Researcher: This site on the Bacteroidota thiamine biosynthesis protein ThiS sets greasy strand side chains beside amide-rich loops. How does an antibody Fv satisfy both?

The target is: MITVNLNQEQYQLNNESSVQDFINHIQVSSNGIAIAINQQIISKANWNKQKLQNGDSILIIKATQGG

The starting Fv is: VH: QVQLVQSGAEVKKPGASVKVSCKASGYTFTSSVLHWVRQAPGQGLEWMGYINPGNGIAKYAQNFQDRVTMTRDTSISTAYMELSRLRSDDTAVYYCARMQIVSREKMSNYWGQGTTVTVSS VL: DIVMSQSPSSLSASVGDRVTITCKSSQSLYISDIGKNLLAWYQQKPGKSPKLLIYWASNRQSGVPDRFSGSGSGTDFTLTISSLQPEDFATYYCQQFYSGYTFGQGTKLEIK

Structure prediction before any mutation:
Amino acid sequence: MITVNLNQEQYQLNNESSVQDFINHIQVSSNGIAIAINQQIISKANWNKQKLQNGDSILIIKATQGG
Amino acid sequence: QVQLVQSGAEVKKPGASVKVSCKASGYTFTSSVLHWVRQAPGQGLEWMGYINPGNGIAKYAQNFQDRVTMTRDTSISTAYMELSRLRSDDTAVYYCARMQIVSREKMSNYWGQGTTVTVSS
Amino acid sequence: DIVMSQSPSSLSASVGDRVTITCKSSQSLYISDIGKNLLAWYQQKPGKSPKLLIYWASNRQSGVPDRFSGSGSGTDFTLTISSLQPEDFATYYCQQFYSGYTFGQGTKLEIK
């Protein structure tokens, strides 16, 4: 098990969990968001490849809708 | 208010190591990464890497990968940068910095006062 | 690592002048997920730590005068000071935060 931080809350995930696994775990819509891990933005194309580590800091950045 | 206070100036000989400290206050130390950036006299800013204080894992700039070690002591909210096998061109001011994305609309950016390291024979 | 190139290395200008500084990255800094460029501009005065001016390429940091503006996308970015003031005498750096955190080499702005 690993523990990751989203804002002031901690989440427990299986070892080898990806960013995509985390997004699925918290049931947030993937539309119009970006994810930063330790202040590095991970593009959506890489969410399923990017593994999380114990103690990682996660930020969800919401995009502004077009026009 | 966020504050980053660094250790004092150092004079070192080539081949030695230096360890610079950065004490953080005004925020939860383990909640964001801390960066190290250096600036040689009359030169630009050079990013060295960052550490996640929550787990102690660091990411280093390629130029420094083999000589830099970043650590922390969460009990005193202090980060450390150690540079080994010093040479004269490592003479610089070394900064710690908190460069944080808060949202799409806001960033938070705080720098330590800098630590002068002089490497001379 | 992403290489950041600034131009010019230095320039002299008078109070009231419009000044532009350019920054070019070795690869695109654009993230389509949120429609933003991962580029920042910093100001540094002698003997002081850098100060953030612009983030997301065009967003002005709180407390920064509106004579400072950022523009550009992808690989080409510009910092503009619309009416130069005496306190703007400094060195300016662009910085990418797309992959790592590399800085441009800086542009020293001197007041005539």

Modeller: All structures and binding effects here are computed judgments of a predicted interface, not measurements. HC and LC mark the antibody's heavy and light chains, each numbered sequentially.

Researcher: Is HC p.Ile57Ala + HC p.Gln100Glu + LC p.Ala57Gly better or worse than the start?

Modeller: Neither; predicted binding is about the same. Packing against target Gln53 disappears and that against Gln39 fades, so these contacts seem dispensable. The start remains the working design.

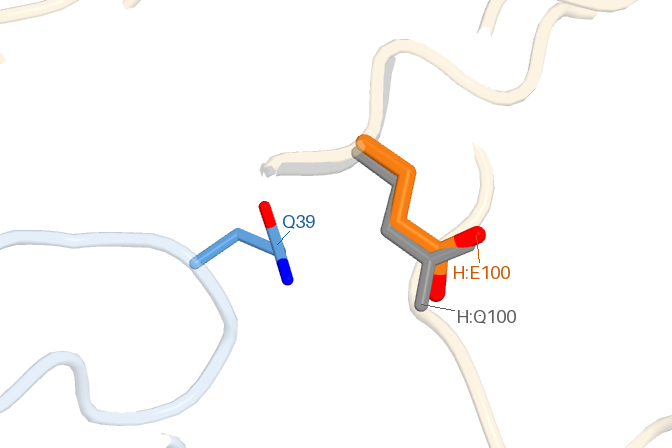
HC p.Gln100Glu beside target Gln39, with the old side chain gray, the new orange and the target blue. These views use one predicted model apiece and draw its polar contacts as dashes; the text counts only contacts that most of the models share.

Researcher: Would HC p.Ile57Leu + LC p.Ile31Leu impair recognition?

Modeller: No, predicted recognition stays steady. The similarly greasy leucines preserve contact with target Gln53 and Ile41 respectively, and LC Leu31 also reaches target Ser43. Neither is kept.

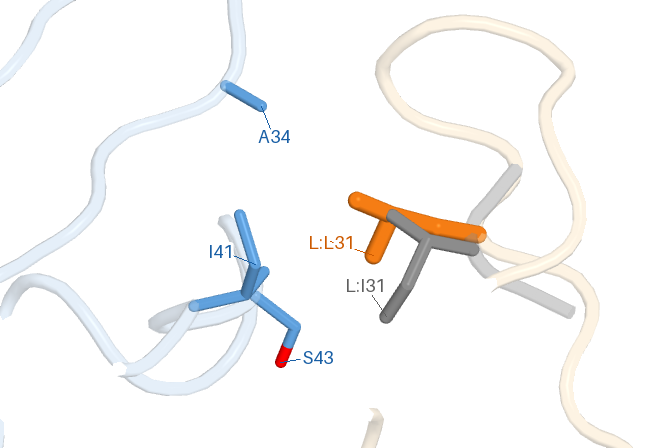
LC p.Ile31Leu with target Ala34, Ile41 and Ser43.

Researcher: Tighter or looser after HC p.Arg104Ala?

Modeller: Tighter, in the prediction. This CDR-H3 position gives up packing against target Ile61 and Ala63, but HC Glu105 gains a hydrogen bond to target Thr64. Removing the long, charged arginine may let the loop settle. This becomes the working design.

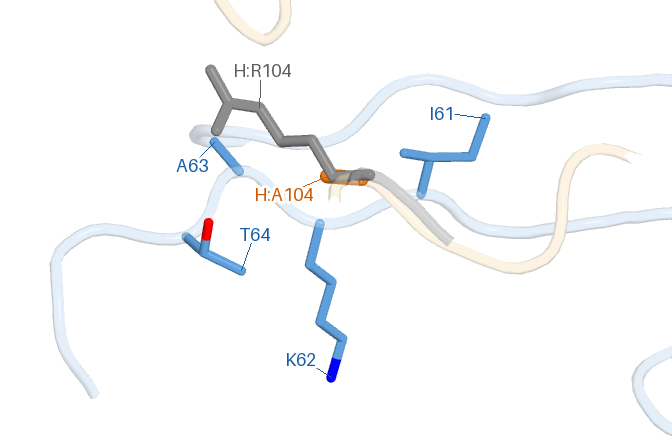
HC p.Arg104Ala with target Ile61, Ala63 and Thr64.

Researcher: Does HC p.Ile101Asp + LC p.Trp56Asn make association less stable?

Modeller: Yes, far less stable as modelled, and the pose shifts. HC Ile101 covers target Ile41, Leu59 and Ile61 while its backbone bonds to Gln39; aspartate only grazes Gln39. LC position 56 also loses target Ile61. Charge probably suits this greasy patch poorly, though either replacement could contribute.

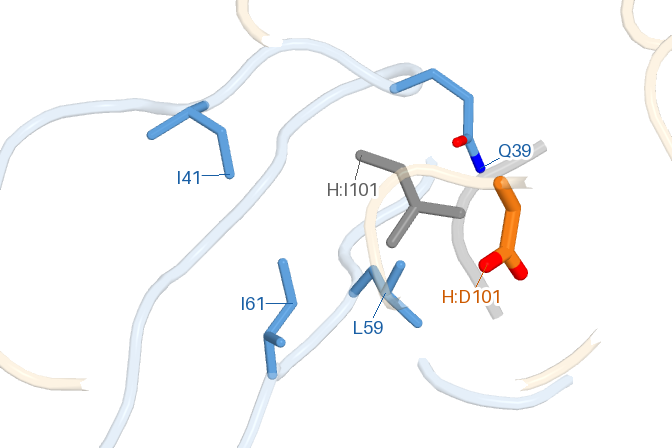
HC p.Ile101Asp with target Gln39, Ile41, Leu59 and Ile61.

Researcher: Is the LC p.Tyr98Ile variant a weaker or stronger partner?

Modeller: Weaker, the prediction suggests. The CDR-L3 tyrosine only brushes target Gln40 and Ile41, whereas isoleucine bonds backbone to backbone with Ile41. Packing lost elsewhere, on target Gln39 and Ala34, may outweigh that gain.

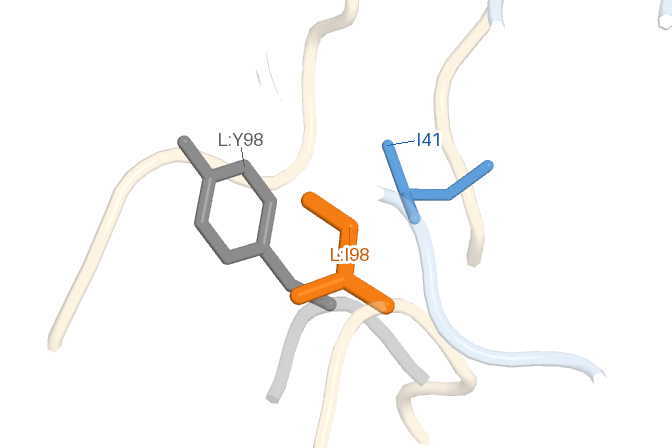
LC p.Tyr98Ile beside target Ile41.

Researcher: Could HC p.Tyr50Lys weaken the interaction?

Modeller: Unlikely; it is expected to stay similar. This CDR-H2 position trades packing against target Asn38 and Gln40 for a hydrogen bond to the Asn38 backbone, apparently an even exchange. Tyrosine stays.

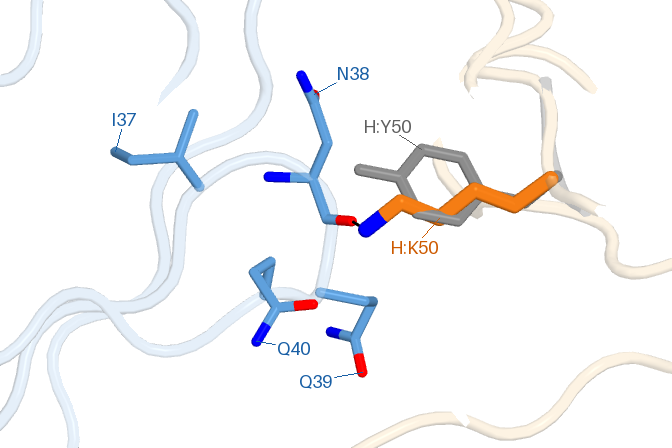
HC p.Tyr50Lys with target Asn38, Gln39 and Gln40.

Researcher: If I order LC p.Tyr101Asn, should I expect better or worse binding?

Modeller: Neither, by prediction. The bond from this CDR-L3 residue to the target Gln39 backbone disappears. LC Asp33 meanwhile swaps its bond to the target Lys44 backbone for a salt bridge, perhaps compensating. The working design is unchanged.

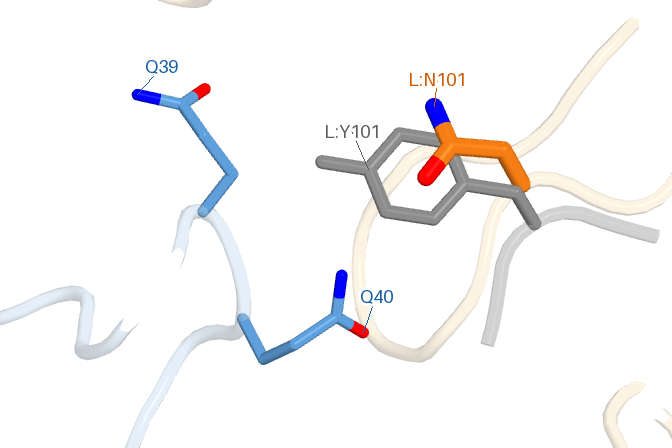
LC p.Tyr101Asn with target Gln39 and Gln40.

Researcher: True or false: HC p.Asn55Val + HC p.Ile101Arg would impair recognition?

Modeller: True, predicted recognition is severely impaired. No reliable pose emerges, so the new contacts are unknown. Valine lacks the amide that HC Asn55 offers the target Asn54 backbone, and arginine brings charge to the greasy patch; either could be responsible.

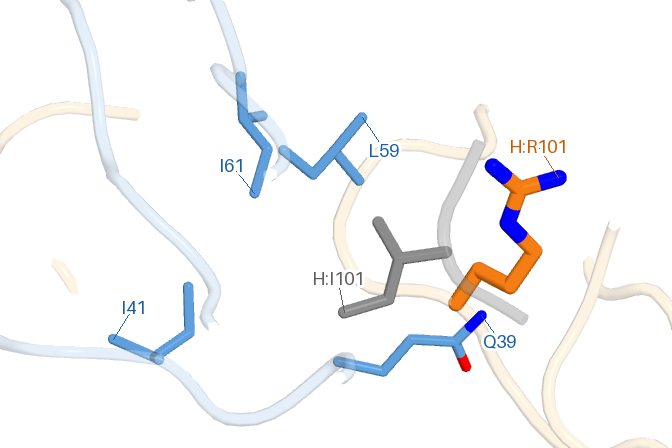
HC p.Ile101Arg with target Gln39, Ile41, Leu59 and Ile61.

Researcher: Tighter or looser with LC p.Ile34Val + LC p.Tyr98Ala + LC p.Tyr101Ala?

Modeller: Looser, as computed. The shorter valine in CDR-L1 keeps target Ile33, Ala34 and Ala63 but loses Ile61, and LC Ala101 makes no lasting contact. Trimming probably leaves gaps, but this step cannot apportion the cost.

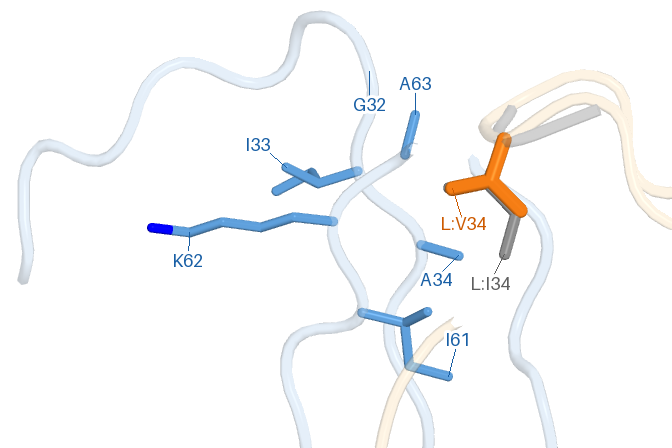
LC p.Ile34Val with target Ile33, Ala34, Ile61 and Ala63.

Researcher: Does HC p.Asn52Trp destabilize the association?

Modeller: Yes, modelled association becomes less stable. The CDR-H2 asparagine hydrogen-bonds to target Asn38 and the Gly55 backbone. Tryptophan rests against target Asn38 and Ser57 without either bond, suggesting that bulk is no substitute for a small, well-placed amide.

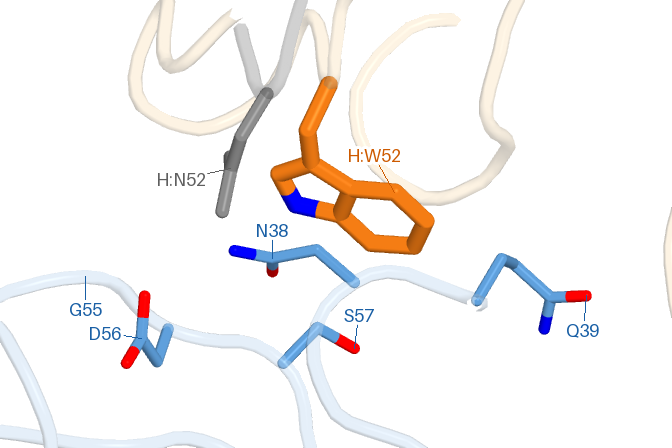
HC p.Asn52Trp with target Asn38, Gly55 and Ser57.

Researcher: Does LC p.Tyr101Phe make a weaker or stronger partner?

Modeller: Weaker, it appears from the prediction. Lacking the hydroxyl, the ring lies against target Gln39 and Gln40 without bonding to the Gln39 backbone. Asparagine loses that bond at no evident cost, so the bond alone cannot explain this.

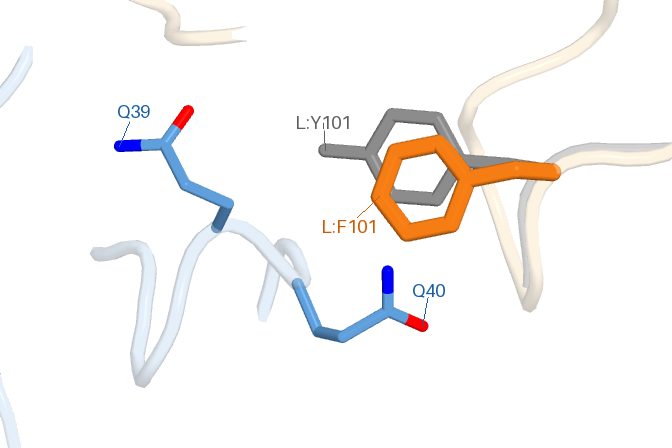
LC p.Tyr101Phe with target Gln39 and Gln40.

Researcher: Could LC p.Leu38Ala + LC p.Tyr98Ile weaken the interaction?

Modeller: Unlikely; the pair is predicted to strengthen it. LC position 38, in CDR-L1, withdraws from target Ile41, LC Ile98 bonds to that residue's backbone, and LC Ser99 gains a bond to target Gln40. Since the isoleucine alone is unfavorable, alanine may give it room to settle. Both enter the working design.

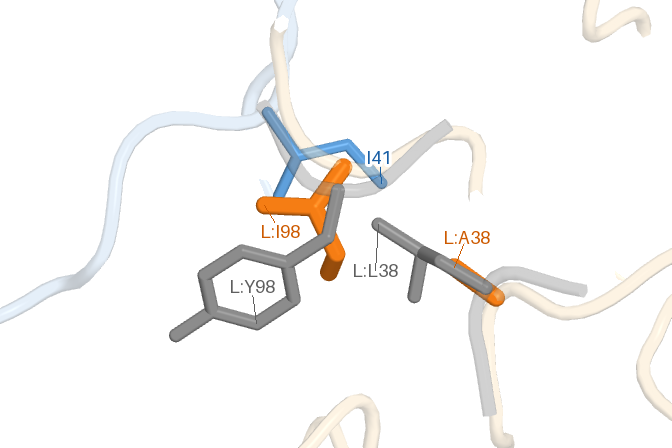
LC p.Leu38Ala + LC p.Tyr98Ile beside target Ile41.

Researcher: Would HC p.Asn52Gly + LC p.Ser99Lys bind better or worse?

Modeller: Worse; predicted binding drops. Neither new residue holds a contact, so their predecessors' hydrogen bonds to target Asn38, Gly55 and Gln40 vanish. Either replacement could account for the drop.

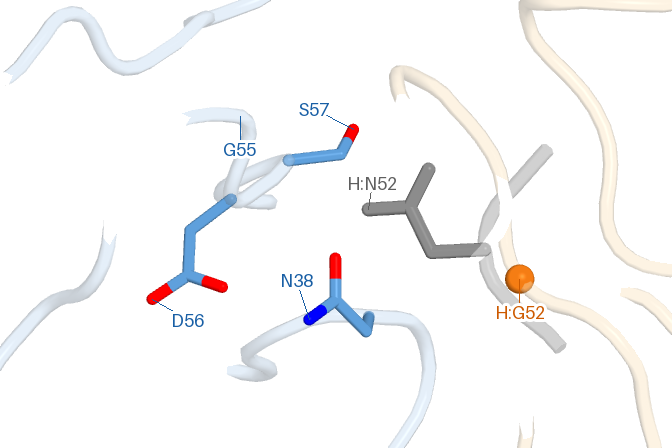
HC p.Asn52Gly with target Asn38, Gly55 and Ser57.

Researcher: Would HC p.Ser103Arg + LC p.Ile34Val + LC p.Phe97Tyr impair recognition?

Modeller: Yes, greatly, in the prediction. HC position 103 loses a glancing contact with target Ile61, LC Val34 keeps its packing, and LC position 97 stays marginal. Elsewhere, HC Ile101 loses target Ile41, hinting at a disturbed CDR-H3, but the contacts hardly explain so large a fall.

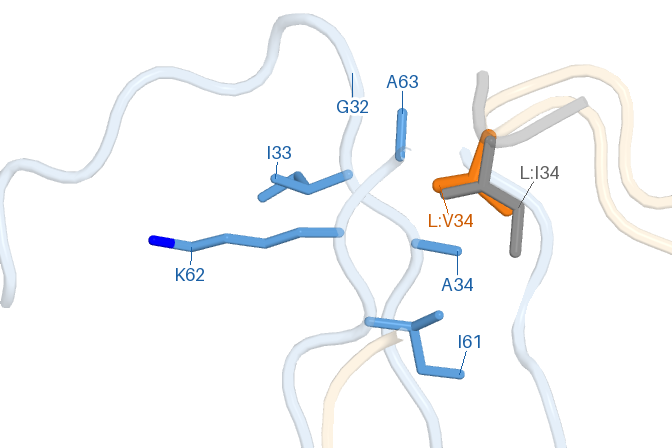
LC p.Ile34Val with target Ile33, Ala34, Ile61, Lys62 and Ala63.

Researcher: Tighter or looser after HC p.Gly54Asn + HC p.Glu105Asp + LC p.Tyr101Arg?

Modeller: Tighter, as modelled. HC Asn54 bonds to the target Gly55 backbone, where glycine offers no contact. LC Arg101 retains the bond to the target Gln39 backbone and adds one to its side chain. HC Asp105 still touches target Thr64 but loses that hydrogen bond. The added bonds plausibly help, though no replacement is isolated. All three are carried forward.

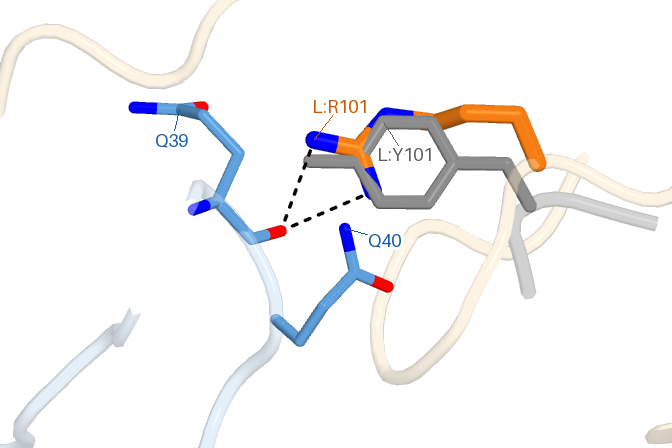
LC p.Tyr101Arg with target Gln39 and Gln40.

Researcher: Does LC p.Arg101Thr make the complex less stable?

Modeller: Yes, computed stability falls. Both of arginine's bonds to target Gln39 disappear, and threonine, presumably too short to reach, makes no lasting contact.

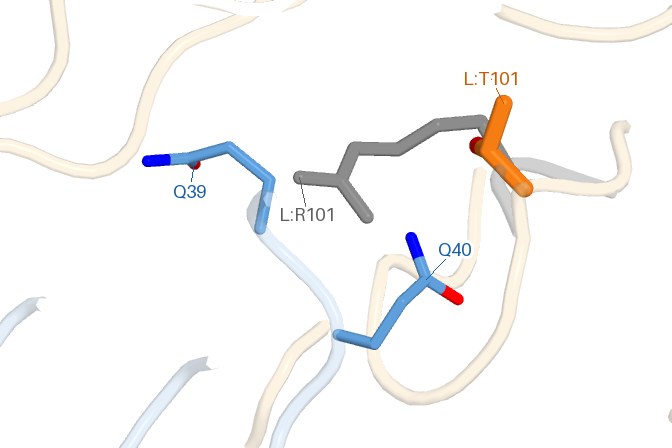
LC p.Arg101Thr with target Gln39 and Gln40.

Researcher: Is HC p.Asn54Val + HC p.Ala104Asn a weaker or stronger partner?

Modeller: Apparently neither, by prediction. Valine replaces the bond to target Gly55 with packing, while HC Asn104 bonds to the target Lys62 and Ala63 backbones, where alanine only skims the surface. Gains and losses may cancel, and neither replacement is kept.

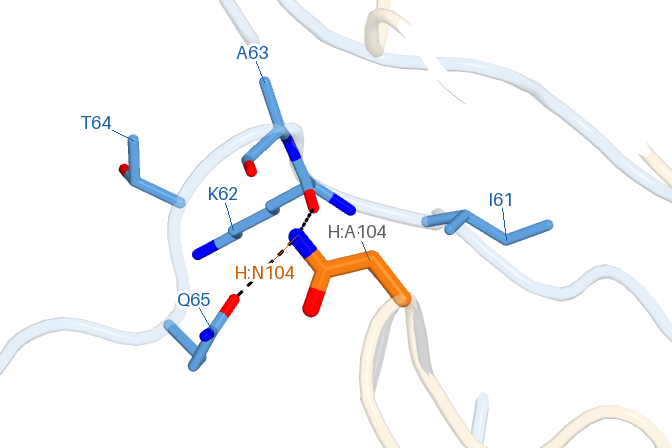
HC p.Ala104Asn with target Lys62, Ala63 and Thr64.

Researcher: Which design ranks highest overall?

Modeller: The one carrying HC p.Gly54Asn + HC p.Arg104Ala + HC p.Glu105Asp + LC p.Leu38Ala + LC p.Tyr98Ile + LC p.Tyr101Arg. It is predicted to bind far better than the start, with a confidently modelled interface.

Its sequence is: VH: QVQLVQSGAEVKKPGASVKVSCKASGYTFTSSVLHWVRQAPGQGLEWMGYINPNNGIAKYAQNFQDRVTMTRDTSISTAYMELSRLRSDDTAVYYCARMQIVSADKMSNYWGQGTTVTVSS VL: DIVMSQSPSSLSASVGDRVTITCKSSQSLYISDIGKNALAWYQQKPGKSPKLLIYWASNRQSGVPDRFSGSGSGTDFTLTISSLQPEDFATYYCQQFISGRTFGQGTKLEIK

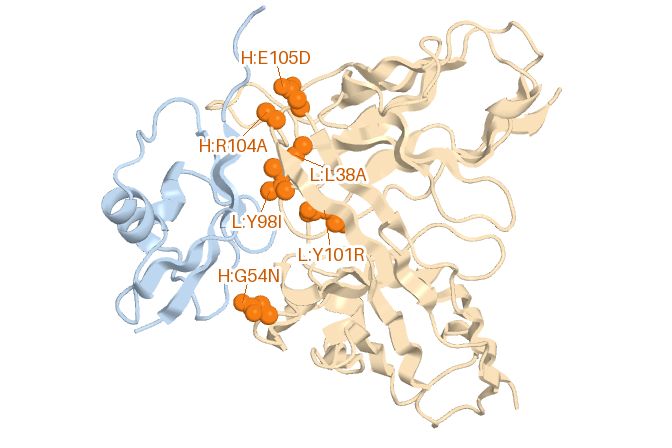
The whole final complex, target pale blue and binder pale orange, with side chains that differ from the start as orange spheres.

Researcher: So what does this target want from a binder?

Modeller: The predictions favor hydrophobic cover for the greasy surface: HC Ile101 over target Ile41, Leu59 and Ile61, and LC Ile34 over target Ile33, Ala34, Ile61 and Ala63. The loops call for hydrogen-bonding groups of suitable reach, with compact HC Asn52 at target Asn38 and Gly55, and long LC Arg101 at target Gln39. Alanine is preferred to arginine at HC position 104, and LC Ile98 is favored when paired with LC Ala38. HC positions 50 and 57 look more tolerant.

The predictions argue against tryptophan at HC position 52 and phenylalanine or threonine at LC position 101. On the evidence of combined replacements, they also discourage glycine at HC position 52, shortening LC Ile34 and, especially, placing either charge at HC position 101.